# Reading an antibody interface on a glycolipid-binding protein

The target is a glycolipid-binding protein from Cryptosporangium; the sequence shown may be one domain of it.

Target sequence: MLELSWNRVGFGAELAVVNADRGLRAIGWTLGAAPEPYSCRYTLATDDRWATTSLEILTEGAGWSRSLRLTRQTGRDPWKVRASETGTLAGPPAGAEYPETFADALDVDIEFSPLTNTLPIRRLDLLKQPVGSEFELNVVFVELPSLAVIANSQRYAAAGDGQVGFRSGDYRVQIAVDPDGYVVDYPGLATRADR

Starting antibody, heavy chain (HC) and light chain (LC), each numbered sequentially: VH: QVQLQQPGAELVMPGASVKLSCKASGYDFTGYDMHWVKQRPGEGLEWIGEIWLPLGITNDNQKFKGKATLTVDKSSSTAYMQLSSLTSEDSAVYYCARGPPPDNPEIPMEYWGQGTSVTVSS VL: DIQMTQSPSSLSASLGGKVTITCKASQDIYKYLAWYQHKPGKGPRLLIHYASTLQPGIPSRFSGSGSGRDYSFSISNLEPVDIATYYCLQNWGLPTFGAGTKLELK

Computed backbone of the complex, before any changes:
Amino acid sequence: MLELSWNRVGFGAELAVVNADRGLRAIGWTLGAAPEPYSCRYTLATDDRWATTSLEILTEGAGWSRSLRLTRQTGRDPWKVRASETGTLAGPPAGAEYPETFADALDVDIEFSPLTNTLPIRRLDLLKQPVGSEFELNVVFVELPSLAVIANSQRYAAAGDGQVGFRSGDYRVQIAVDPDGYVVDYPGLATRADR
Amino acid sequence: QVQLQQPGAELVMPGASVKLSCKASGYDFTGYDMHWVKQRPGEGLEWIGEIWLPLGITNDNQKFKGKATLTVDKSSSTAYMQLSSLTSEDSAVYYCARGPPPDNPEIPMEYWGQGTSVTVSS
Amino acid sequence: DIQMTQSPSSLSASLGGKVTITCKASQDIYKYLAWYQHKPGKGPRLLIHYASTLQPGIPSRFSGSGSGRDYSFSISNLEPVDIATYYCLQNWGLPTFGAGTKLELK
Repeated sequence: MLELSWNRVGFGAELAVVNADRGLRAIGWTLGAAPEPYSCRYTLATDDRWATTSLEILTEGAGWSRSLRLTRQTGRDPWKVRASETGTLAGPPAGAEYPETFADALDVDIEFSPLTNTLPIRRLDLLKQPVGSEFELNVVFVELPSLAVIANSQRYAAAGDGQVGFRSGDYRVQIAVDPDGYVVDYPGLATRADR
Repeated sequence: QVQLQQPGAELVMPGASVKLSCKASGYDFTGYDMHWVKQRPGEGLEWIGEIWLPLGITNDNQKFKGKATLTVDKSSSTAYMQLSSLTSEDSAVYYCARGPPPDNPEIPMEYWGQGTSVTVSS
Repeated sequence: DIQMTQSPSSLSASLGGKVTITCKASQDIYKYLAWYQHKPGKGPRLLIHYASTLQPGIPSRFSGSGSGRDYSFSISNLEPVDIATYYCLQNWGLPTFGAGTKLELK
């Protein structure tokens, strides 16, 4: 069991307890303040090749809660998406309107969660790729705290020296990772906490 | 072997509440959802709701909001459904059923209890 | 909610014959469609999941097919043990059953 934690830029944190013996199994907790204070708890699993098989996630704030379950099966049509809401939170509803747009995705990306950046890094074996190698992926992007789910096109690049390049649209960043691909420093988002 | 044990019958008064039990054995209880299904005499099957485990998140058929409350006791591997403000329309057989395997959502409710017959007497 | 329209409501057929039951969903359910057999005094029995996949131990005379919104279920070589009510269930969204089809033998 590995324990990982991050402090977010501004307000927030994430703690994850990870078993990486065969793929990933993780339980995580996050806190955030925008658009209003919320807590988030998730469970995340992959197959032995680091392709995501399931995500279950709960967000809660004052007078509301939302839940989401995502499930992928190899060789099947779109991801199965289940969502539930109690109370009122402004913004998009939980779940996916167009799940077919991410039918080919193999990774989830939980907004503000550096743990989920490790998923494609490990699945692509990116730290062993030649420097300059680039991979374009479609991911299942999960917004926090709404749990709205959309397709998102991202690029990951081997950059050497414990770095990976990340791009989504016009957004670009170099992410520092440890030898196992867990995020150490994601400029503008989060920094790994010691101890 | 997977088993879901339910009491055979409950006789209750109108306006009261009843808490139905479903004792699970033969599998990792916290690894699967639990579902509840209603069938009135001479009518079809009607899905009431589910509780996701291990987190305890519930999703309900809107028709049963305020009527049915789903809970679990993880230490005894028992699922519960409380029915409140009982009327004659609540007289039915109520089944518990284990939800899909976590890694294979295509298989729906595969294992079922034998049902509890609830009779709301006048 | 996803509505399931199951037809017909009842069937009468001869031993050794074949029957077909249909379910139509109000939206695409991506083959997340199951068929159940239900006999009085027993819990429902899952026969078929994912539109066409037979459960272990279910005879091959039971079959299912379909995609999108339109699904069908057939029993060939009918036996007395097949007298039951049959239900479709979709589990793409919050689960909903069809209204059921009561099968009787002539």

No laboratory binding measurement stands behind anything here: the structures and the effects on binding are all computed predictions.

## CDR-H2 and the tip of CDR-H3

Step 1. We would like to know, if possible, whether the variant with HC leucine 55 to tyrosine and HC proline 105 to asparagine should be considered a downgrade from the incumbent, here the starting design.

Prediction: No, an upgrade, and it becomes the new incumbent. In CDR-H2, Leu55 only grazes the target's Arg41 and Glu56, whereas Tyr55 packs against its Ile27 and Thr43. In CDR-H3, Pro105 packs on Thr71, Gln73 and Lys80; Asn105 gives up Gln73 but adds a hydrogen bond to Thr71, and its backbone bond to Lys80 stays. The larger aromatic ring at 55 probably helps by covering more surface, though the two substitutions are not separated.

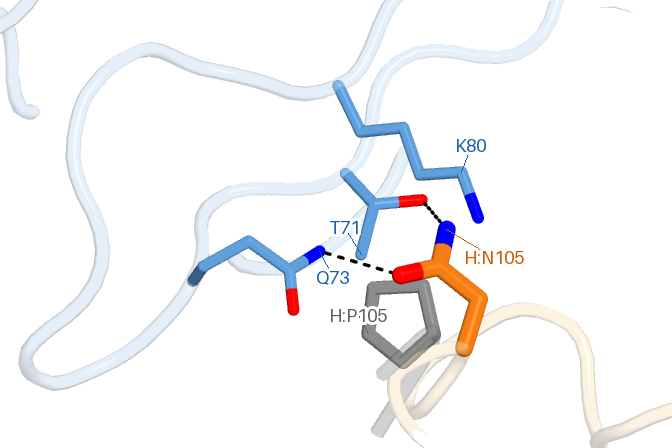
Close-up of HC proline 105 to asparagine, with the old side chain in gray, the new one in orange and the target's Thr71, Gln73 and Lys80 in blue. These views use one predicted model apiece and draw its polar contacts as dashes; only those that persist from model to model count as bonds in the text.

## CDR-H1 and its surroundings

Step 2. What do HC aspartate 33 to serine, HC aspartate 103 to threonine and LC tyrosine 30 to phenylalanine do, together, to binding?

Prediction: They weaken it greatly, so the incumbent stays. Before the change, Asp33 in CDR-H1 forms a salt bridge with the target's Arg69, Asp103 in CDR-H3 lies loosely near Thr71, and Tyr30 in CDR-L1 packs on Pro78 and hydrogen-bonds to Glu100. Afterwards the model finds no credible placement, so there are no new contacts to compare. A likely contributor is charge: neutral serine cannot form the salt bridge to Arg69. The share of each substitution remains unknown.

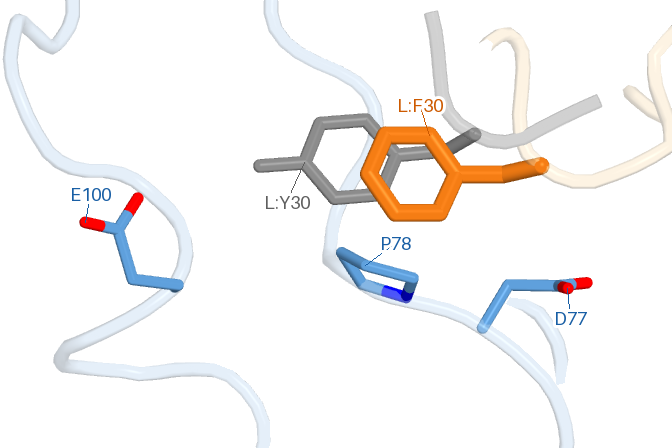
Close-up of LC tyrosine 30 to phenylalanine, with the target's Asp77, Pro78 and Glu100.

Step 3. Tighter or looser binding after HC glycine 31 to asparagine and HC glycine 56 to aspartate?

Prediction: Tighter, and this variant becomes the incumbent. The contacts do not explain why. Position 31 in CDR-H1 and position 56 in CDR-H2 have no steady contact with the target either before or after. The one recorded change lies elsewhere and is a loss: HC Lys65 no longer hydrogen-bonds to the backbone of the target's Glu85. The gain is best taken as a prediction without a visible cause.

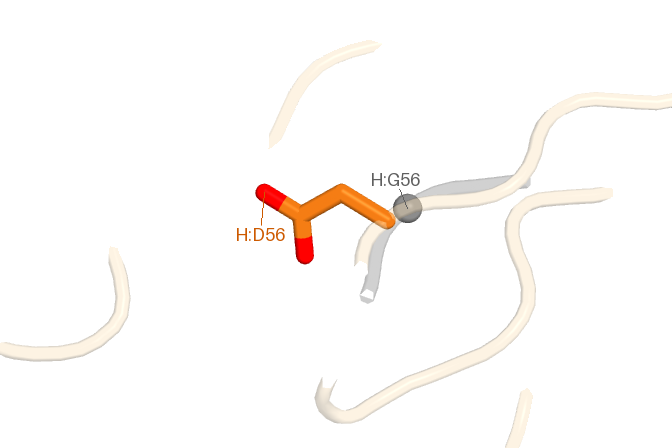
Close-up of HC glycine 56 to aspartate, where no target residue is close enough to be drawn.

## CDR-H3 beside the light-chain loops

Step 4. Say what HC proline 100 to asparagine, HC proline 102 to asparagine and LC glycine 93 to asparagine do to the interaction with the target.

Prediction: They tighten it, and the variant is carried forward as the incumbent. In CDR-L3, Gly93 has only a backbone hydrogen bond to the target's Arg82. Asn93 keeps that bond, and its side chain adds another to the backbone of Ala83, something glycine has no side chain to do; this may be part of the gain. In CDR-H3, Asn100 touches nothing and Asn102 merely skims Gln73. Nearby, HC Glu106 gains a salt bridge with Lys80 and a backbone bond to Arg76, and HC Asn104 shifts its hydrogen bond from Gln73 to Thr74. HC Asn105 loses its bonds to Thr71 and Lys80.

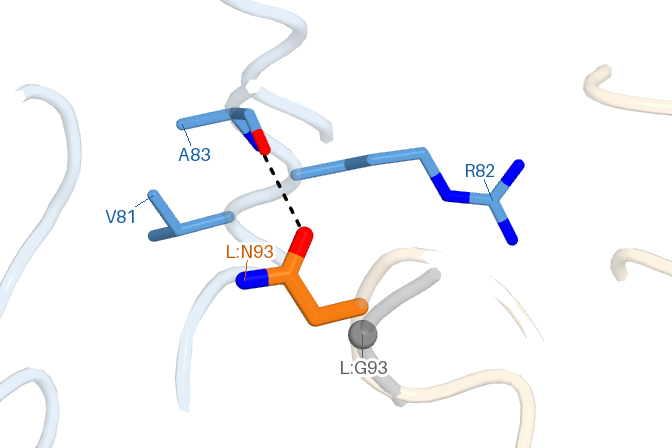
Close-up of LC glycine 93 to asparagine, with the target's Val81, Arg82 and Ala83.

Step 5. Would the variant with HC asparagine 104 to glutamine, LC tyrosine 50 to phenylalanine and LC asparagine 91 to valine bind the target less well than the incumbent?

Prediction: No, about as well, so the incumbent is kept. Gln104 in CDR-H3 still hydrogen-bonds to the target's Thr74 and also reaches the backbones of Arg72 and Thr74. Phe50 in CDR-L2 packs on Arg76 just as Tyr50 does. Val91 in CDR-L3 retains the bonds to Lys80 and Arg82, as expected, since these come from the backbone rather than the side chain. HC Asp103 trades its backbone bond to Gln73 for contact with Ser54.

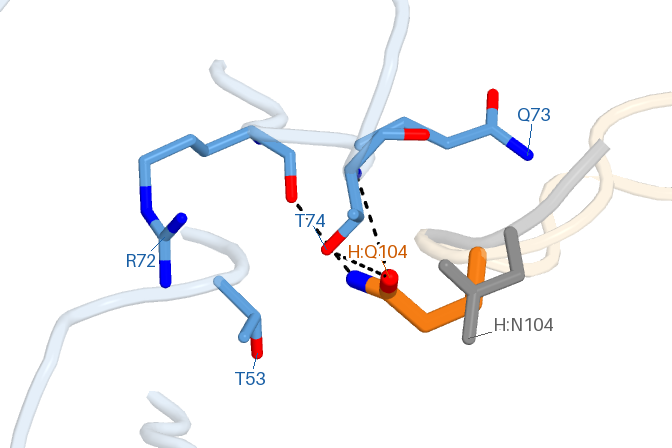
Close-up of HC asparagine 104 to glutamine, with the target's Thr53, Arg72, Gln73 and Thr74.

Step 6. Would the binder bind better or worse after HC glutamate 106 to threonine, LC tyrosine 30 to aspartate and LC tyrosine 32 to alanine?

Prediction: Worse, by a wide margin; the incumbent stands. In it, Glu106 of CDR-H3 makes a salt bridge with the target's Lys80 and backbone bonds to Gln73 and Arg76. In CDR-L1, Tyr30 packs on Pro78 and Pro99 and hydrogen-bonds to Glu100, while Tyr32 packs on Arg76 and Lys80. The variant yields no pose to trust. Losing a negative charge and two aromatic rings from one region plausibly explains this, but not which loss matters most.

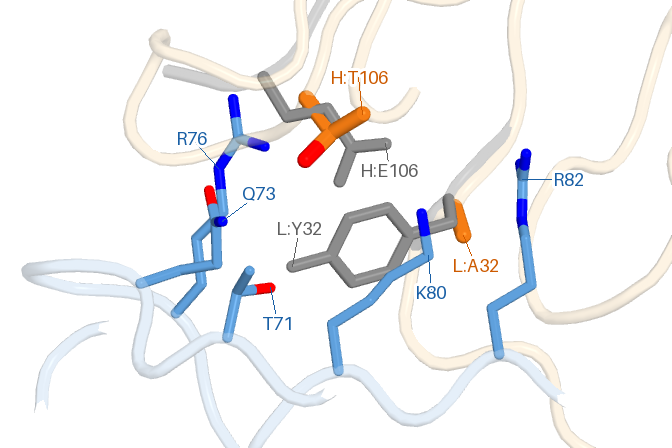
Close-up of HC glutamate 106 to threonine and LC tyrosine 32 to alanine, laid onto the earlier design's pose, with the target's Thr71, Gln73, Arg76, Lys80 and Arg82.

Step 7. We would like to know, if possible, whether the variant with HC asparagine 105 to tryptophan and LC tyrosine 32 to glutamine should be considered a downgrade from the incumbent.

Prediction: Yes, a large downgrade, and it is not carried forward. Asn105 only brushes the target's Gln73 and Arg76; Trp105 packs on Thr74 instead. Gln32 gains a hydrogen bond to Gln73 but gives up the packing of Tyr32 on Arg76 and Lys80, presumably because it has no aromatic ring. HC Glu106 picks up a salt bridge with Arg69 yet loses its backbone bond to Arg76, and LC Tyr30 leaves Pro99. New contacts, then, do not guarantee a better prediction.

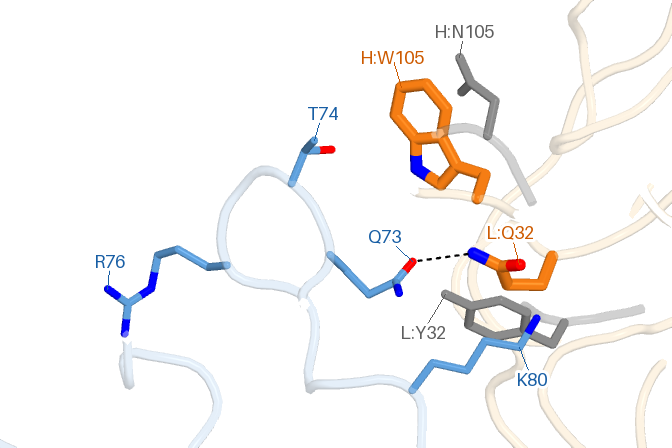
Close-up of LC tyrosine 32 to glutamine and HC asparagine 105 to tryptophan, with the target's Gln73, Thr74, Arg76 and Lys80.

## The CDR-H2 face and the CDR-L1/L3 pocket

Step 8. What do HC tryptophan 52 to glutamine and HC isoleucine 57 to tyrosine do to binding?

Prediction: They weaken it greatly, leaving the incumbent in place. Both residues are in CDR-H2. Trp52 packs across the target's Glu56, Ser67, Leu68, Arg69 and Arg82, and Ile57 packs on Leu58. With both replaced, no reliable pose emerges. Glutamine is smaller and more polar than tryptophan, so it probably cannot cover the same surface; the effect of tyrosine at 57 cannot be isolated.

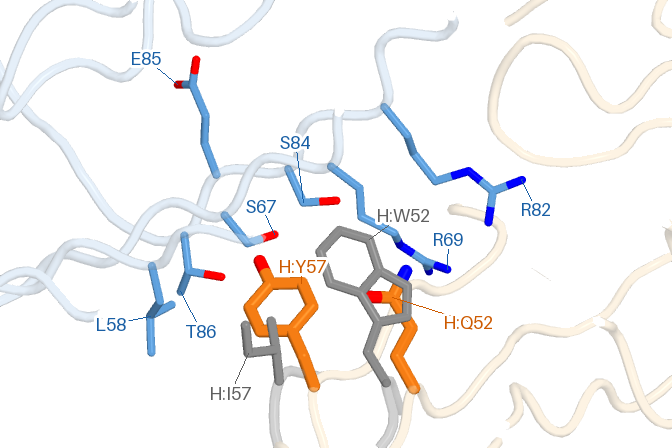
Close-up of HC isoleucine 57 to tyrosine and HC tryptophan 52 to glutamine, with the target's Leu58, Ser67, Arg69, Arg82, Ser84, Glu85 and Thr86.

Step 9. Tighter or looser binding after LC tyrosine 32 to arginine and LC asparagine 91 to threonine?

Prediction: Looser, by a large margin, so the incumbent remains. The antibody settles in a different pose. Arg32 leaves the target's Arg76 and Lys80, where Tyr32 packs, and instead packs on Glu97 and hydrogen-bonds to the backbones of Ala96 and Glu97. Thr91 keeps the backbone bond to Arg82 but not the one to Lys80. Repulsion between like positive charges may well drive arginine from its old site.

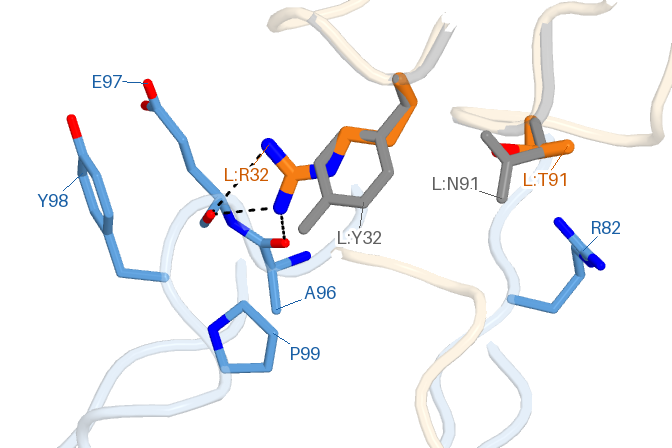
Close-up of LC tyrosine 32 to arginine and LC asparagine 91 to threonine, with the old binder laid onto the new pose and the target's Arg82, Ala96, Glu97, Tyr98 and Pro99.

## CDR-H2 position 55 in two settings

Step 10. Say what HC tyrosine 55 to leucine, HC threonine 58 to isoleucine and HC asparagine 105 to proline do to the interaction with the target.

Prediction: They loosen it, and the incumbent holds. Leu55 keeps the backbone bond to the target's Arg41 and packs on Tyr42 and Thr43, but loses Ile27, perhaps because it is smaller than tyrosine. Position 58 has no steady contact either way. Pro105 actually gains packing on Thr71 and Gln73 and a backbone bond to Lys80. Against that, HC Asn104 loses its bond to Thr74, and HC Asp33 now sits near the like-charged Glu56.

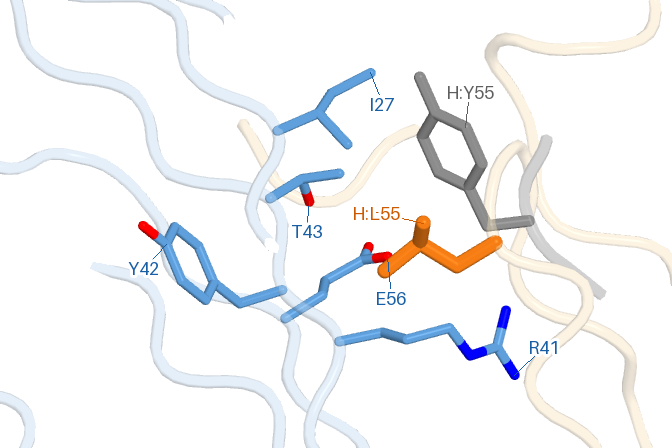
Close-up of HC tyrosine 55 to leucine, with the target's Ile27, Arg41, Tyr42, Thr43 and Glu56.

Step 11. Would the variant with HC tyrosine 55 to leucine, LC leucine 33 to valine and LC asparagine 93 to serine bind the target less well than the incumbent?

Prediction: Yes, less well; the incumbent is unchanged. Leu55 again loses the target's Ile27 and moves to Tyr42 and Thr43. Position 33 in CDR-L1 makes no steady contact in either form. Ser93 loses both hydrogen bonds of Asn93, to Arg82 and to the backbone of Ala83, possibly because its side chain is shorter. LC Asn91 also drops its backbone bond to Arg82. The loss at 55 and the loss at 93 cannot be weighed separately.

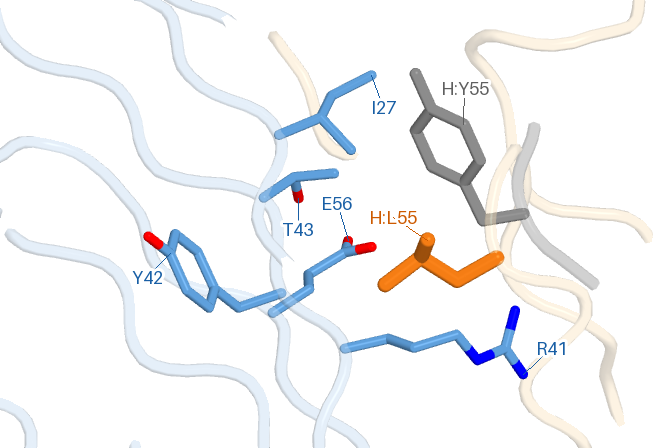
Close-up of HC tyrosine 55 to leucine, in the variant that also changes LC positions 33 and 93, with the target's Ile27, Arg41, Tyr42, Thr43 and Glu56.

## Light-chain side chains and the CDR-H3 tip

Step 12. Would the binder bind better or worse after LC tyrosine 30 to phenylalanine and LC tryptophan 92 to phenylalanine?

Prediction: Much worse, so the incumbent stays. Phe30 still packs on the target's Pro78 but loses Pro99 and the hydrogen bond to Glu100, which it has no hydroxyl to make. Trp92 in CDR-L3 packs on Pro78, Trp79, Lys80 and Pro99; the smaller Phe92 holds only Pro99. HC Glu106 gains a salt bridge with Arg82 but loses its backbone bond to Arg76.

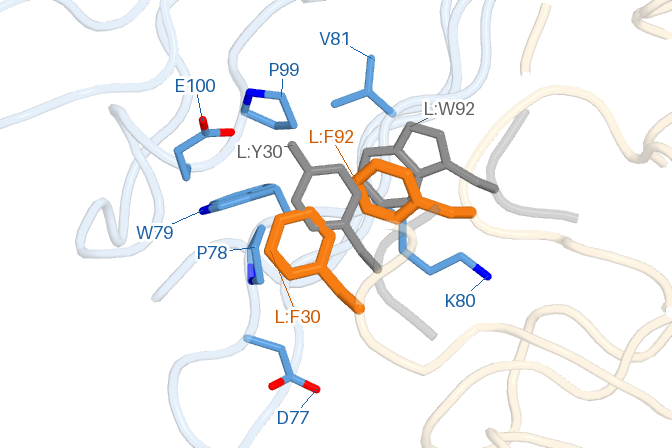
Close-up of LC tryptophan 92 to phenylalanine and LC tyrosine 30 to phenylalanine, with the target's Asp77, Pro78, Trp79, Lys80, Val81, Pro99 and Glu100.

Step 13. We would like to know, if possible, whether the variant with HC asparagine 105 to aspartate, LC tyrosine 32 to aspartate and LC asparagine 93 to phenylalanine should be considered a downgrade from the incumbent.

Prediction: Yes, a downgrade, and the incumbent is retained. This comes despite new salt bridges, from Asp105 to the target's Arg76 and from Asp32 to Lys80. Asp32 gives up the packing of Tyr32, and Phe93 packs on Ala83 but loses both hydrogen bonds of Asn93. HC Asn104 also loses its bond to Thr74. The added charge pairs apparently do not repay these losses.

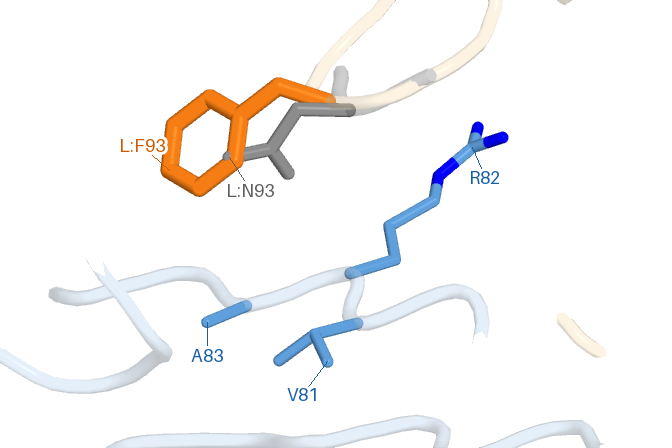
Close-up of LC asparagine 93 to phenylalanine, with the target's Val81, Arg82 and Ala83.

Step 14. What do HC asparagine 104 to aspartate and HC asparagine 105 to histidine do to binding?

Prediction: Nothing notable; binding holds steady, and the incumbent is kept. Asp104 still hydrogen-bonds to the target's Thr74, adding a bond to that residue's backbone and some packing. His105 packs on Gln73, bonds to it through its backbone and hydrogen-bonds to Asp77. HC Asp103 loses its own backbone bond to Gln73. Both new side chains are polar, like those they replace, which may be why the site tolerates them.

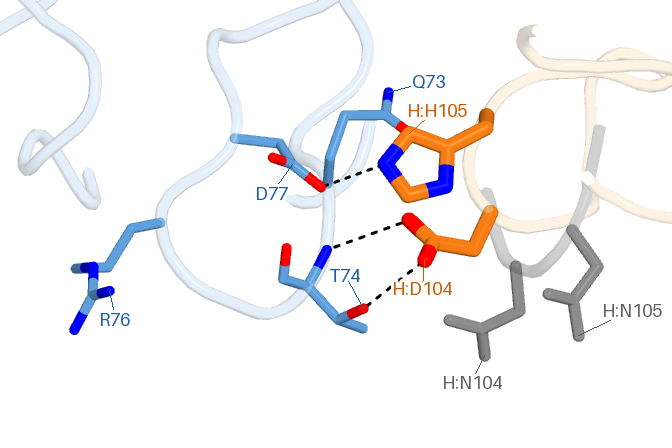
Close-up of HC asparagine 104 to aspartate and HC asparagine 105 to histidine, with the target's Gln73, Thr74, Arg76 and Asp77.

## The whole interface

The overall best is the incumbent set at step 4, which carries the substitutions of steps 1, 3 and 4. It is predicted to bind far better than the starting design, and its modelled interface is confident.

Final design: VH: QVQLQQPGAELVMPGASVKLSCKASGYDFTNYDMHWVKQRPGEGLEWIGEIWLPYDITNDNQKFKGKATLTVDKSSSTAYMQLSSLTSEDSAVYYCARGNPNDNNEIPMEYWGQGTSVTVSS VL: DIQMTQSPSSLSASLGGKVTITCKASQDIYKYLAWYQHKPGKGPRLLIHYASTLQPGIPSRFSGSGSGRDYSFSISNLEPVDIATYYCLQNWNLPTFGAGTKLELK

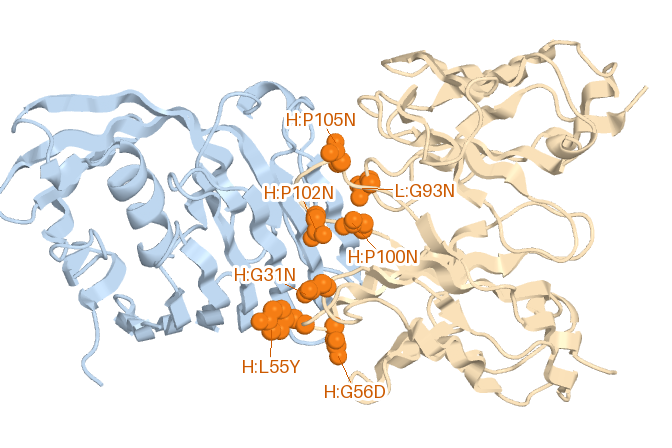
The whole final complex, with the target in pale blue, the binder in pale orange and the side chains that differ from the start as orange spheres.

## What this target wants from a binder

The target offers a basic strand surface, with Arg69, Lys80 and Arg82 prominent, beside a loop that includes Arg76, Pro78 and Trp79. The predictions favor acidic side chains on the heavy chain facing the basic residues: Asp33 toward Arg69, Glu50 toward Arg82 and Glu106 toward Lys80. Glu50 is never varied, and 33 and 106 change only alongside other positions.

They also favor broad aromatic and hydrophobic cover. On the heavy chain that means Trp52, Tyr55 and Ile57; on the light chain, Tyr30, Tyr32 and Trp92. At LC 32, alanine, glutamine, arginine and aspartate all appear in weaker variants, so an aromatic looks the safer choice, though none is tested alone. LC 30 seems to want both a ring and a hydroxyl, with the same caution.

LC 93 appears to suit asparagine, since serine and phenylalanine both lose its hydrogen bonds in weaker variants. HC 104 accepts asparagine, glutamine or aspartate, all of which can bond to Thr74. HC 105 does well with asparagine or histidine, while tryptophan, proline and aspartate occur in weaker combinations. LC 91 can lose its polar side chain, because its backbone does the work, and LC 50 tolerates phenylalanine.

What the predictions advise against is trimming the large aromatics, removing the acidic partners, placing positive charge near Arg76 and Lys80, or trusting a new salt bridge to make up for lost packing. The benefit seen with HC Asn31 and Asp56 remains unexplained by contacts, so it is a result to note rather than a rule to apply.